Substitutions in a nanobody against an Enterococcus DUF960 domain-containing protein

Target, the DUF960 domain-containing protein: MFQNKGQRYVTKGVMDSLPVELQALCWNLIDQNSQKQLPLDYLQIFEFSTEKGNQKLVHRQEEPEERKEYLISPKLRLKSVSQKIWVIDSGEYQTMLLPEEY

Starting nanobody, numbered sequentially rather than by an antibody scheme: QVQLQESGGGLVQPGSSLRLSCAASGFTFSKYLMHWVRQAPGKGPEWVSIIHPSGNLTNYATSVKGRFSISRDNPSKTLYLQMNSLRPEDSAVYYCARLLFSISGGLIHPDFGYRGQGTQVTVSS

Computed backbone of the complex, before any changes:
């Protein structure tokens, strides 16, 4: 999955709720894992949260089960967000969406 | 080899406009998020604006929102920053940069290492 010759889309819900920098980060993390030829689930899950003023990100997938936890540097000068984001590979295209838009 | 070359800076009065350009080479420009960063004397780098590869998704630092406009022309591999209603606090060296992320010890931070030499913008009366 995510070996990608197709188009990448972002829903209006994501455009309205997630800064472009964090959207780019999600795509970049998927691409880094794809370049390492890691087995990628069709569903990539990104959970943004705030922990004591720090921006936290959990990147996970269900099959194979993987979970990575990151802190995001305040040097990006981003607004703090608490948001779940999904990225789904449908074969022909890849879509970044809110879970409630599925 | 990645190369970025900024131009268009100058000395202007408050309220003036300037258009910065950034010529890119050595990478597939159309596949990367690009941003402008500025650095005033004695201060660390300040993120200014970012633009998606499509050209249609942008974001701005609060301090410049409504005054600055980022754009790109993928065929000519050129990034732009239109700066309107310039203020003395906008004075800085402006860099264009390819947005990359470095991960170290579970910390994600922006990587500004792929930037040009910068172009000086000075706004003074």
């Amino acid at each position: 999955m995510f070996q990608n010759k197709g188009q990448r889309y972002v829903t209006k819900g994501v455009m309205d709720s997630l800064p472009v920098e964090l959207q780019a980060l999600c795509w970049n993390l998927i691409d880094q894992n794809s370049q390492k030829q890691l087995p990628l689930d069709y569903l990539q899950i990104f959970e943004f949260s705030t922990e004591k003023g720090n921006q936290k990100l959990v990147h996970r997938q269900e099959e194979p089960e993987e979970r990575k936890e990151y802190l995001i540097s305040p040097k990006l000068r981003l607004k703090s967000v608490s948001q779940k984001i999904w990225v789904i590979d449908s074969g022909e295209y890849q879509t970044m969406l809110l879970p409630e838009e599925y | 080899q990645v190369q970025l070359q900024e131009s268009g800076g100058g000395l202007v009065q408050p309220g003036s406009s300037l258009r910065l350009s950034c010529a890119a080479s050595g990478f597939t420009f159309s596949k990367y998020l690009m941003h402008w960063v500025r650095q005033a004397p004695g201060k660390g780098p300040e993120w200014v604006s970012i633009i998606h590869p499509s050209g249609n998704l942008t974001n701005y630092a609060t301090s410049v929102k409504g005054r600055f406009s980022i754009s790109r022309d993928n065929p000519s591999k050129t990034l732009y920053l239109q700066m309107n209603s310039l203020r003395p606090e906008d004075s800085a060296v402006y860099y264009c940069a390819r947005l990359l992320f470095s991960i170290s010890g579970g910390l994600i931070h922006p990587d500004f290492g792929y930037r040009g030499q910068g172009t000086q913008v000075t706004v003074s009366s």

All structures and outcomes here are computed predictions, not measurements.

1. In the starting nanobody, the first baseline, I50 in CDR2 rests against target E21, and P110 in CDR3 against target K75 and L76. What do I50M and P110W together do to binding? Prediction: They weaken it. No reliable binding pose emerges. Tryptophan may be too bulky here, but either substitution could be responsible.

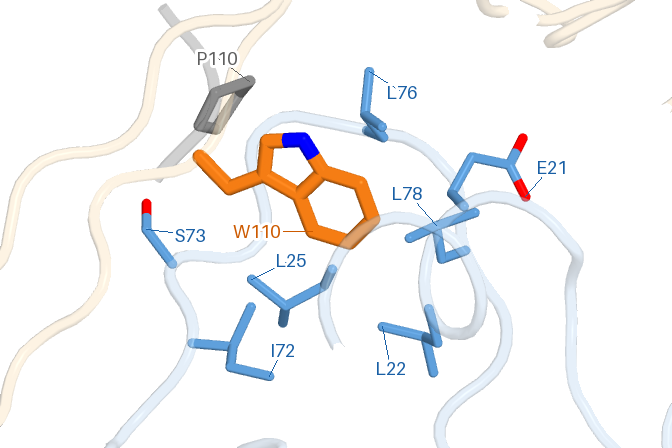
P110W near target I72, L76 and L78, with the old side chain gray, the new one orange and target residues blue. Here and below, any dashes link polar atoms that lie close in one sampled model; the description keeps to bonds found in a majority of the models.

2. In CDR3, L99 grazes target A24, while F101 lies against target A24, L25, N28 and L76. Would the L99E/F101I variant outcompete the baseline? Prediction: No, it would plausibly lose by a wide margin. Its placement is uncertain. Adding a charge and removing an aromatic ring could each spoil packing against this largely nonpolar patch.

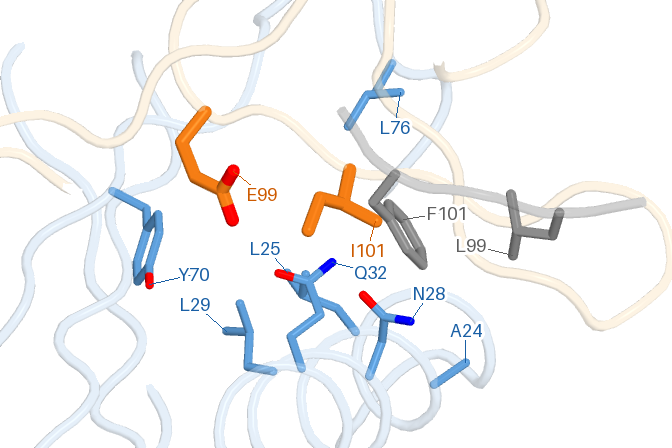
F101I and L99E near target A24, L25, N28 and L76.

3. L33 in CDR1 touches target A24, and G106 in CDR3 forms a backbone-to-backbone hydrogen bond with target L71. How would you characterise the effect of L33I with G106K? Prediction: Very unfavourable; binding suffers greatly. There is no dependable pose to inspect, though glycine may allow a backbone shape that lysine resists.

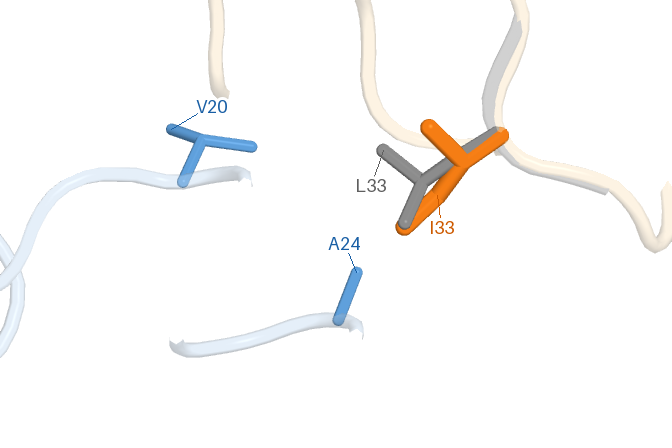
L33I overlaid on the baseline pose, near target V20 and A24.

4. I108 in CDR3 contacts target L25 and Y70 and pairs its backbone with target L71 and S73. Binder P110 meets target K75 and L76. What do I108L and P110K do to binding? Prediction: They weaken it sharply. The new contacts cannot be established. Altered branching at 108 or a positive charge near target K75 might be the cause.

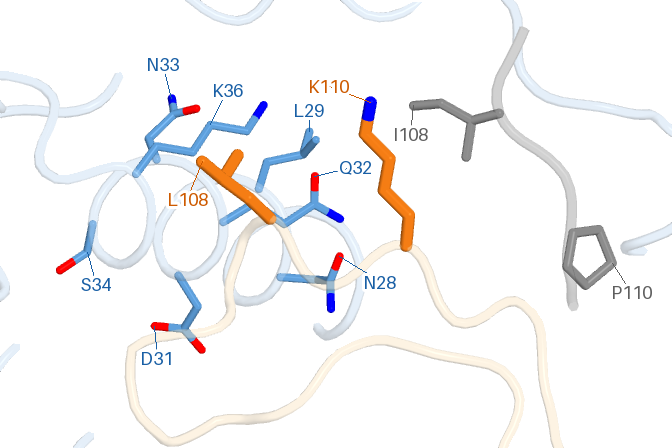
I108L and P110K overlaid on the baseline pose, with target N28, L29 and Q32.

5. Binder L33 sits against target A24, and binder I108 against target L25 and Y70. Would L33I/I108F outcompete the baseline? Prediction: No, it would probably fall far behind. No trustworthy pose results. A ring at 108 could crowd the backbone pairing, although L33I may contribute too.

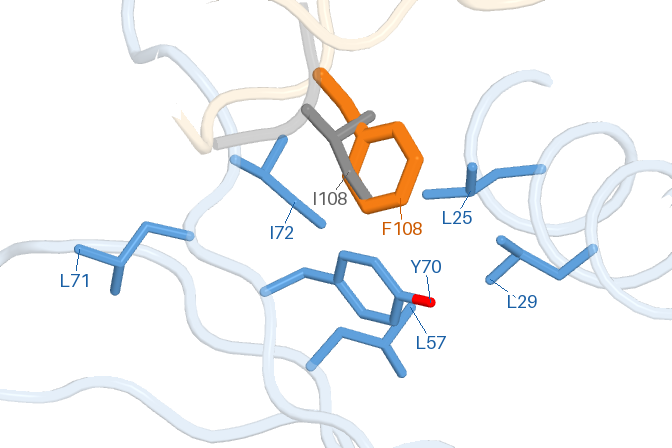
I108F near target L25, Y70, L71 and I72.

6. T58 in CDR2 has no consistent target contact, while binder G106 bonds to the backbone of target L71. What is the effect of T58L with G106F? Prediction: Strongly unfavourable for binding. The pose is unresolved. G106F is the likelier cause because it alters a contacting position, but it is not tested alone.

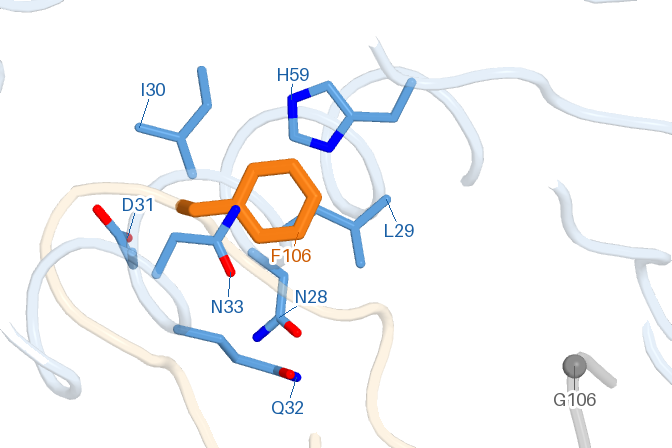
G106F overlaid on the baseline pose, with target N28, L29 and Q32.

7. K31 in CDR1 makes no lasting target contact, and H109 in CDR3 only brushes target S73. What do K31R and H109Y do to binding? Prediction: They strengthen it, and both enter the baseline. Binder R31 hydrogen-bonds to the backbone of target G6, binder Y109 still only brushes S73, and binder L33 gains contact with target V20. Arginine's long reach and hydrogen-bond donors may explain the gain, though the tyrosine could share the credit.

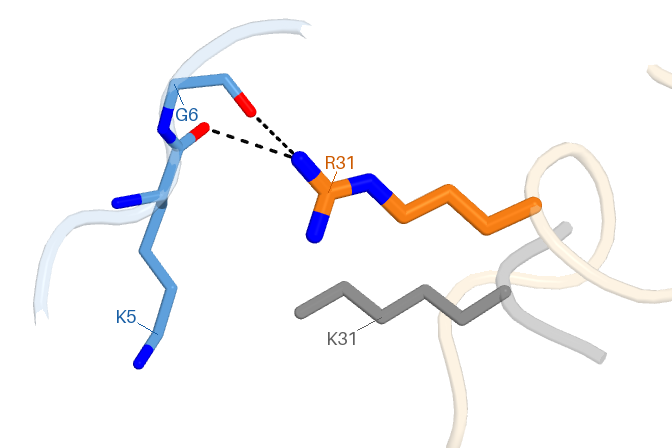
K31R near target K5 and G6.

8. Binder F101 covers target A24, L25, N28 and L76, and binder G106 pairs with target L71. Would F101V/G106S outcompete the new baseline? Prediction: No, it would plausibly lose heavily. No convincing pose is found. Valine probably covers less of the target helix, and even serine may restrict the backbone at 106.

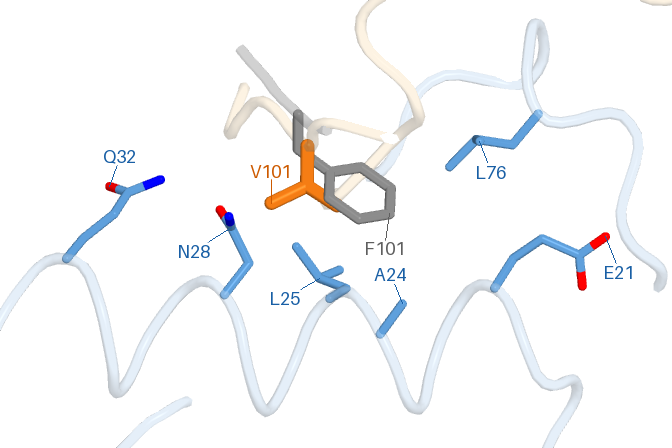
F101V overlaid on the baseline pose, near target A24, L25, N28 and L76.

9. Binder R31 bonds to target G6, while binder F101 lies on the target helix at A24, L25 and N28 and reaches L76. How would you characterise R31S with F101Y? Prediction: Unfavourable; binding suffers. Binder S31 loses the bond, and binder L99 loses a contact with target E21. Binder Y101 keeps the ring's contacts and hydrogen-bonds to the E21 backbone, while binder I103 gains target L29. These gains apparently fail to offset the lost contacts or the cost of burying a hydroxyl.

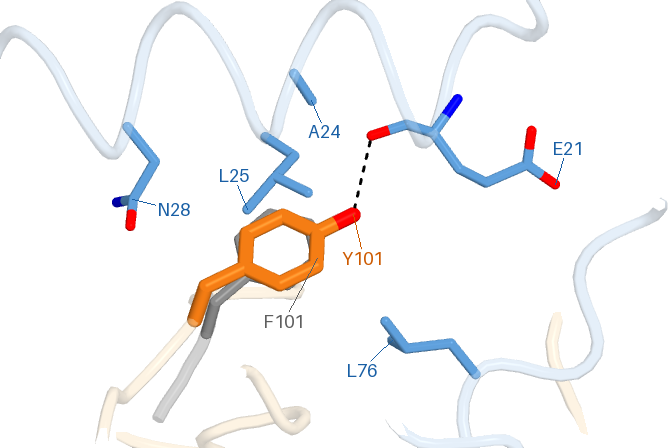
F101Y near target E21, A24, L25, N28 and L76.

10. Binder G106 and I108 pair with the target backbone at L71 and S73, and the I108 side chain meets target L25, Y70 and I72. What do G106F and I108F do to binding? Prediction: They weaken it greatly. The variant cannot be placed reliably. The added rings may keep CDR3 from lying along the target strand.

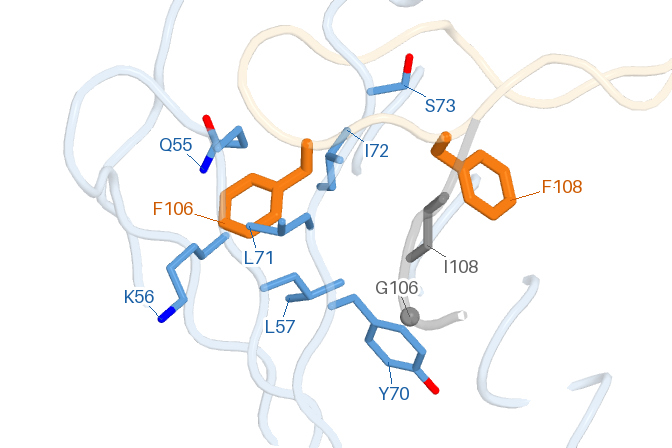
I108F and G106F overlaid on the baseline pose, near target Y70, L71, I72 and S73.

11. Binder I50 touches target E21, and binder I108 nestles among target L25, Y70 and I72. Would I50Y/I108W outcompete the baseline? Prediction: No, it would likely lose by a long way. The pose is again uncertain. Leucine, phenylalanine and tryptophan at 108 all accompany large losses, suggesting a site shaped for isoleucine, although each comes with another substitution.

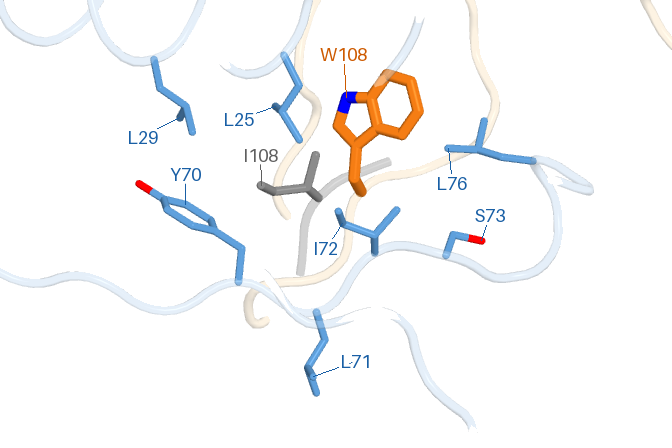
I108W near target L25, Y70 and I72.

12. Binder F101 contacts target A24, L25, N28 and L76, and binder P110 contacts target K75 and L76. What is the effect of F101Y with P110L? Prediction: Unfavourable; binding declines. Without a credible pose, contacts cannot explain the result. Both variants carrying Y101 lose ground, which hints that its hydroxyl is unhelpful.

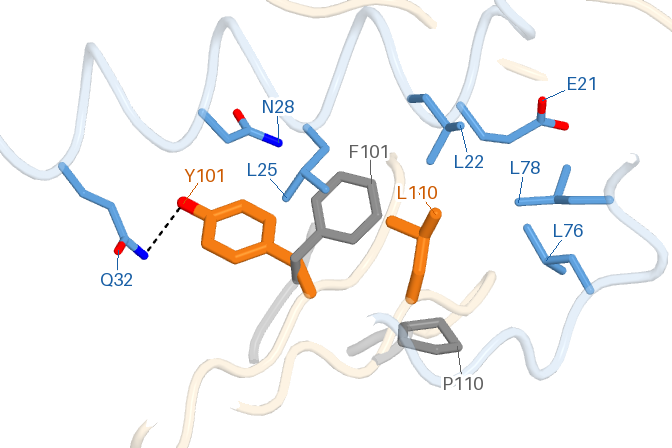
F101Y and P110L near target L25, N28 and L76.

13. Binder I50 sets a nonpolar side chain against acidic target E21, and binder P110 lies by target K75 and L76. What do I50K and P110I do to binding? Prediction: They strengthen it greatly, and both join the baseline. Binder K50 contacts target V20 and forms a salt bridge with E21, while binder I110 fits against target I72 and L76. Binder L33, Y109 and F112 gain packing against target E21, S73 and L76 respectively, and binder F101 leaves L76. Charge pairing and a closer hydrophobic fit probably both help.

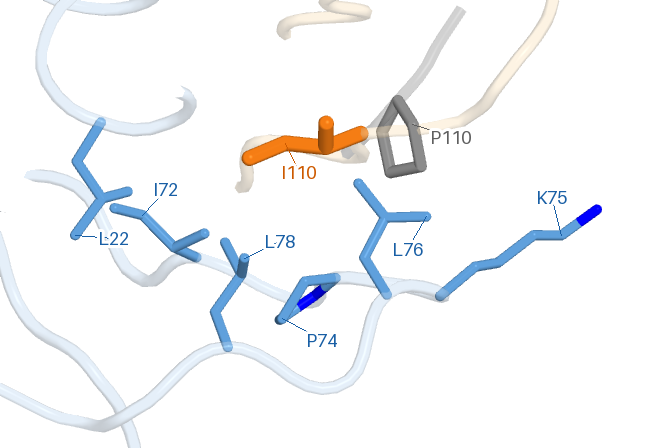
P110I near target I72, K75 and L76.

14. Binder F101 now rests on target A24, L25 and N28, and D111 in CDR3 touches target K75. Would F101W/D111N outcompete this baseline? Prediction: No, it would plausibly lose badly. Binder W101 meets the same residues, but N111 has no consistent target contact. Removing a negative charge beside K75 may be costly, and the larger ring may fit less well.

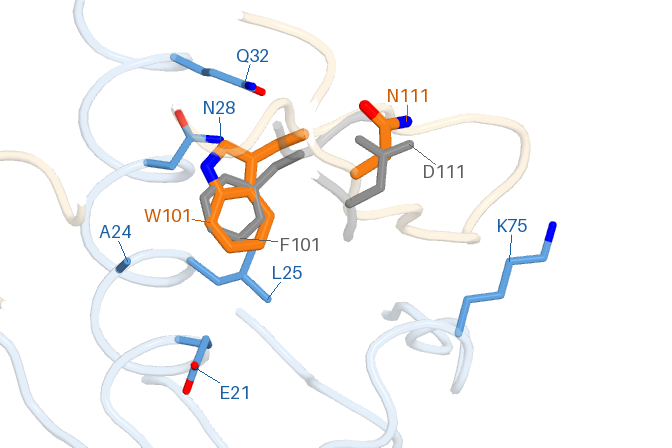
F101W and D111N near target A24, L25, N28 and K75.

15. Binder K50 touches target V20 and pairs with E21, while binder D111 meets target K75. How would you characterise K50I with D111Q? Prediction: Unfavourable; binding weakens. The salt bridge disappears, binder I50 and Q111 only graze V20 and K75 respectively, and binder L33 loses E21. This supports a role for complementary charges without separating the two positions.

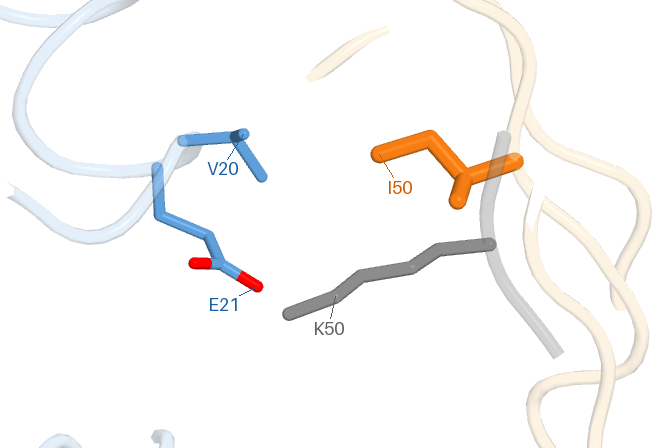
K50I near target V20 and E21.

16. Binder F101 covers target A24, L25 and N28, and L107 in CDR3 leans on target L71. What do F101E and L107I do to binding? Prediction: They weaken it severely. Binder E101 keeps L25 and hydrogen-bonds to N28 but loses A24. Binder I107 retains L71, while binder H52 loses target M15. The likeliest cause is a carboxylate on a surface better suited to a nonpolar ring.

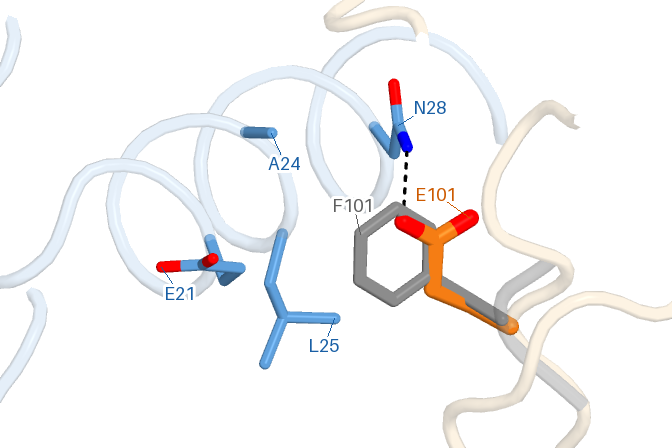
F101E near target E21, A24, L25 and N28.

17. Binder L33 contacts target V20 and E21, and binder Y109 contacts target S73. Would L33I/Y109F outcompete the baseline? Prediction: No, it would probably trail far behind. Binder I33 keeps only V20, while F109 still meets S73. Changed branching at 33 or the missing hydroxyl may matter, but the small contact change hardly explains so large a loss.

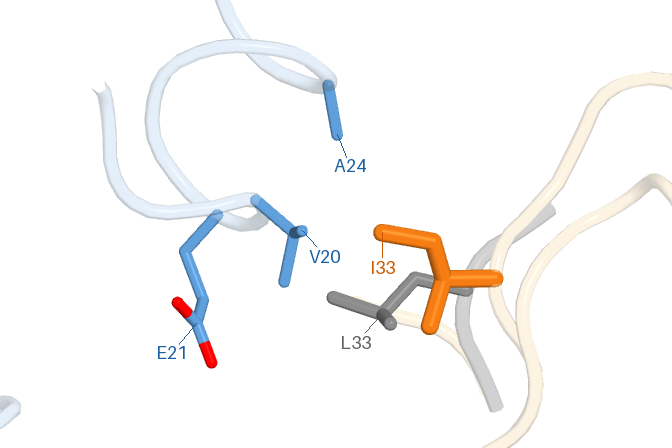
L33I near target V20, E21 and A24.

18. Binder Y109 lies against target S73, and binder I110 against target I72 and L76. What is the effect of Y109F with I110L? Prediction: Very unfavourable; binding drops steeply. Binder F109 keeps S73, and L110 keeps L76 but loses I72. Isoleucine's shape may suit this spot better, although Y109F, shared with the previous variant, is also suspect.

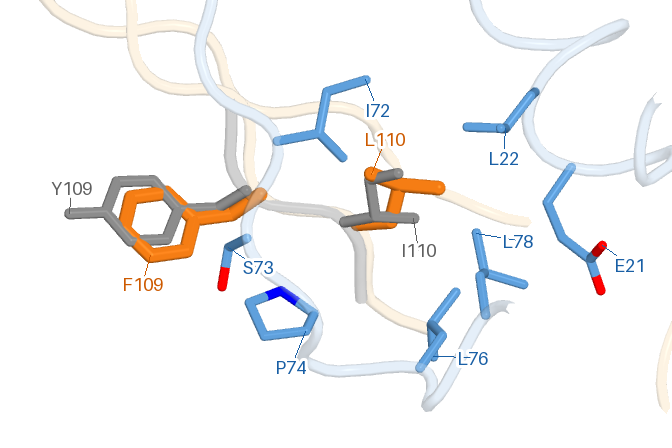
I110L and Y109F near target I72, S73 and L76.

19. H52 and L57, both in CDR2, touch target M15. What do H52M and L57Y do to binding? Prediction: They strengthen it, and both are kept. Each new side chain retains M15 and also reaches target V20. Flexible methionine and a broad tyrosine ring plausibly cover this hydrophobic patch more fully, though their separate contributions are unknown.

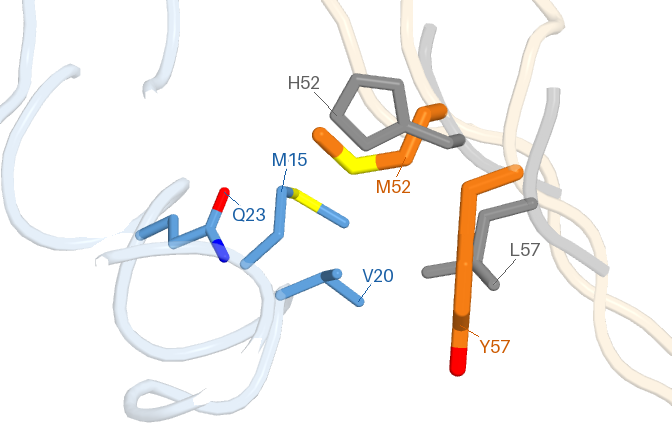
H52M and L57Y near target M15, V20 and Q23.

Variant 19 is the best overall and is predicted to bind far better than the start. It carries K31R, I50K, H52M, L57Y, H109Y and P110I.

Final sequence: QVQLQESGGGLVQPGSSLRLSCAASGFTFSRYLMHWVRQAPGKGPEWVSKIMPSGNYTNYATSVKGRFSISRDNPSKTLYLQMNSLRPEDSAVYYCARLLFSISGGLIYIDFGYRGQGTQVTVSS

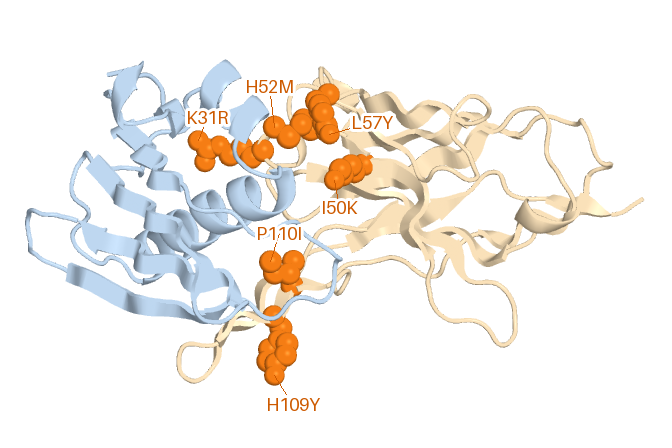
The final complex, with the target pale blue, the binder pale orange and side chains that differ from the start as orange spheres.

The predictions favour a binder whose CDR3 pairs its backbone with target L71 and S73 through G106 and I108, flanked by closely fitting side chains. Binder F101 covers the target helix at A24, L25 and N28. Binder I108 fills the space by target L25, Y70 and I72, and binder I110 meets target I72 and L76, with binder Y109 against target S73.

Outside CDR3, they favour lysine at binder position 50 opposite target E21, leucine at 33 against target V20 and E21, and methionine at 52 with tyrosine at 57 over target M15 and V20. Arginine at binder position 31 bonds to the backbone of target N4 and G6 in the final model, despite the like charge of target R8 nearby.

They disfavour adding a side chain at binder G106, replacing F101 or I108, and removing the charge of K50 or D111. Even the conservative L33I, Y109F and I110L accompany large predicted losses. Because every variant changes two positions, these preferences are firmer for the pairs than for any single residue.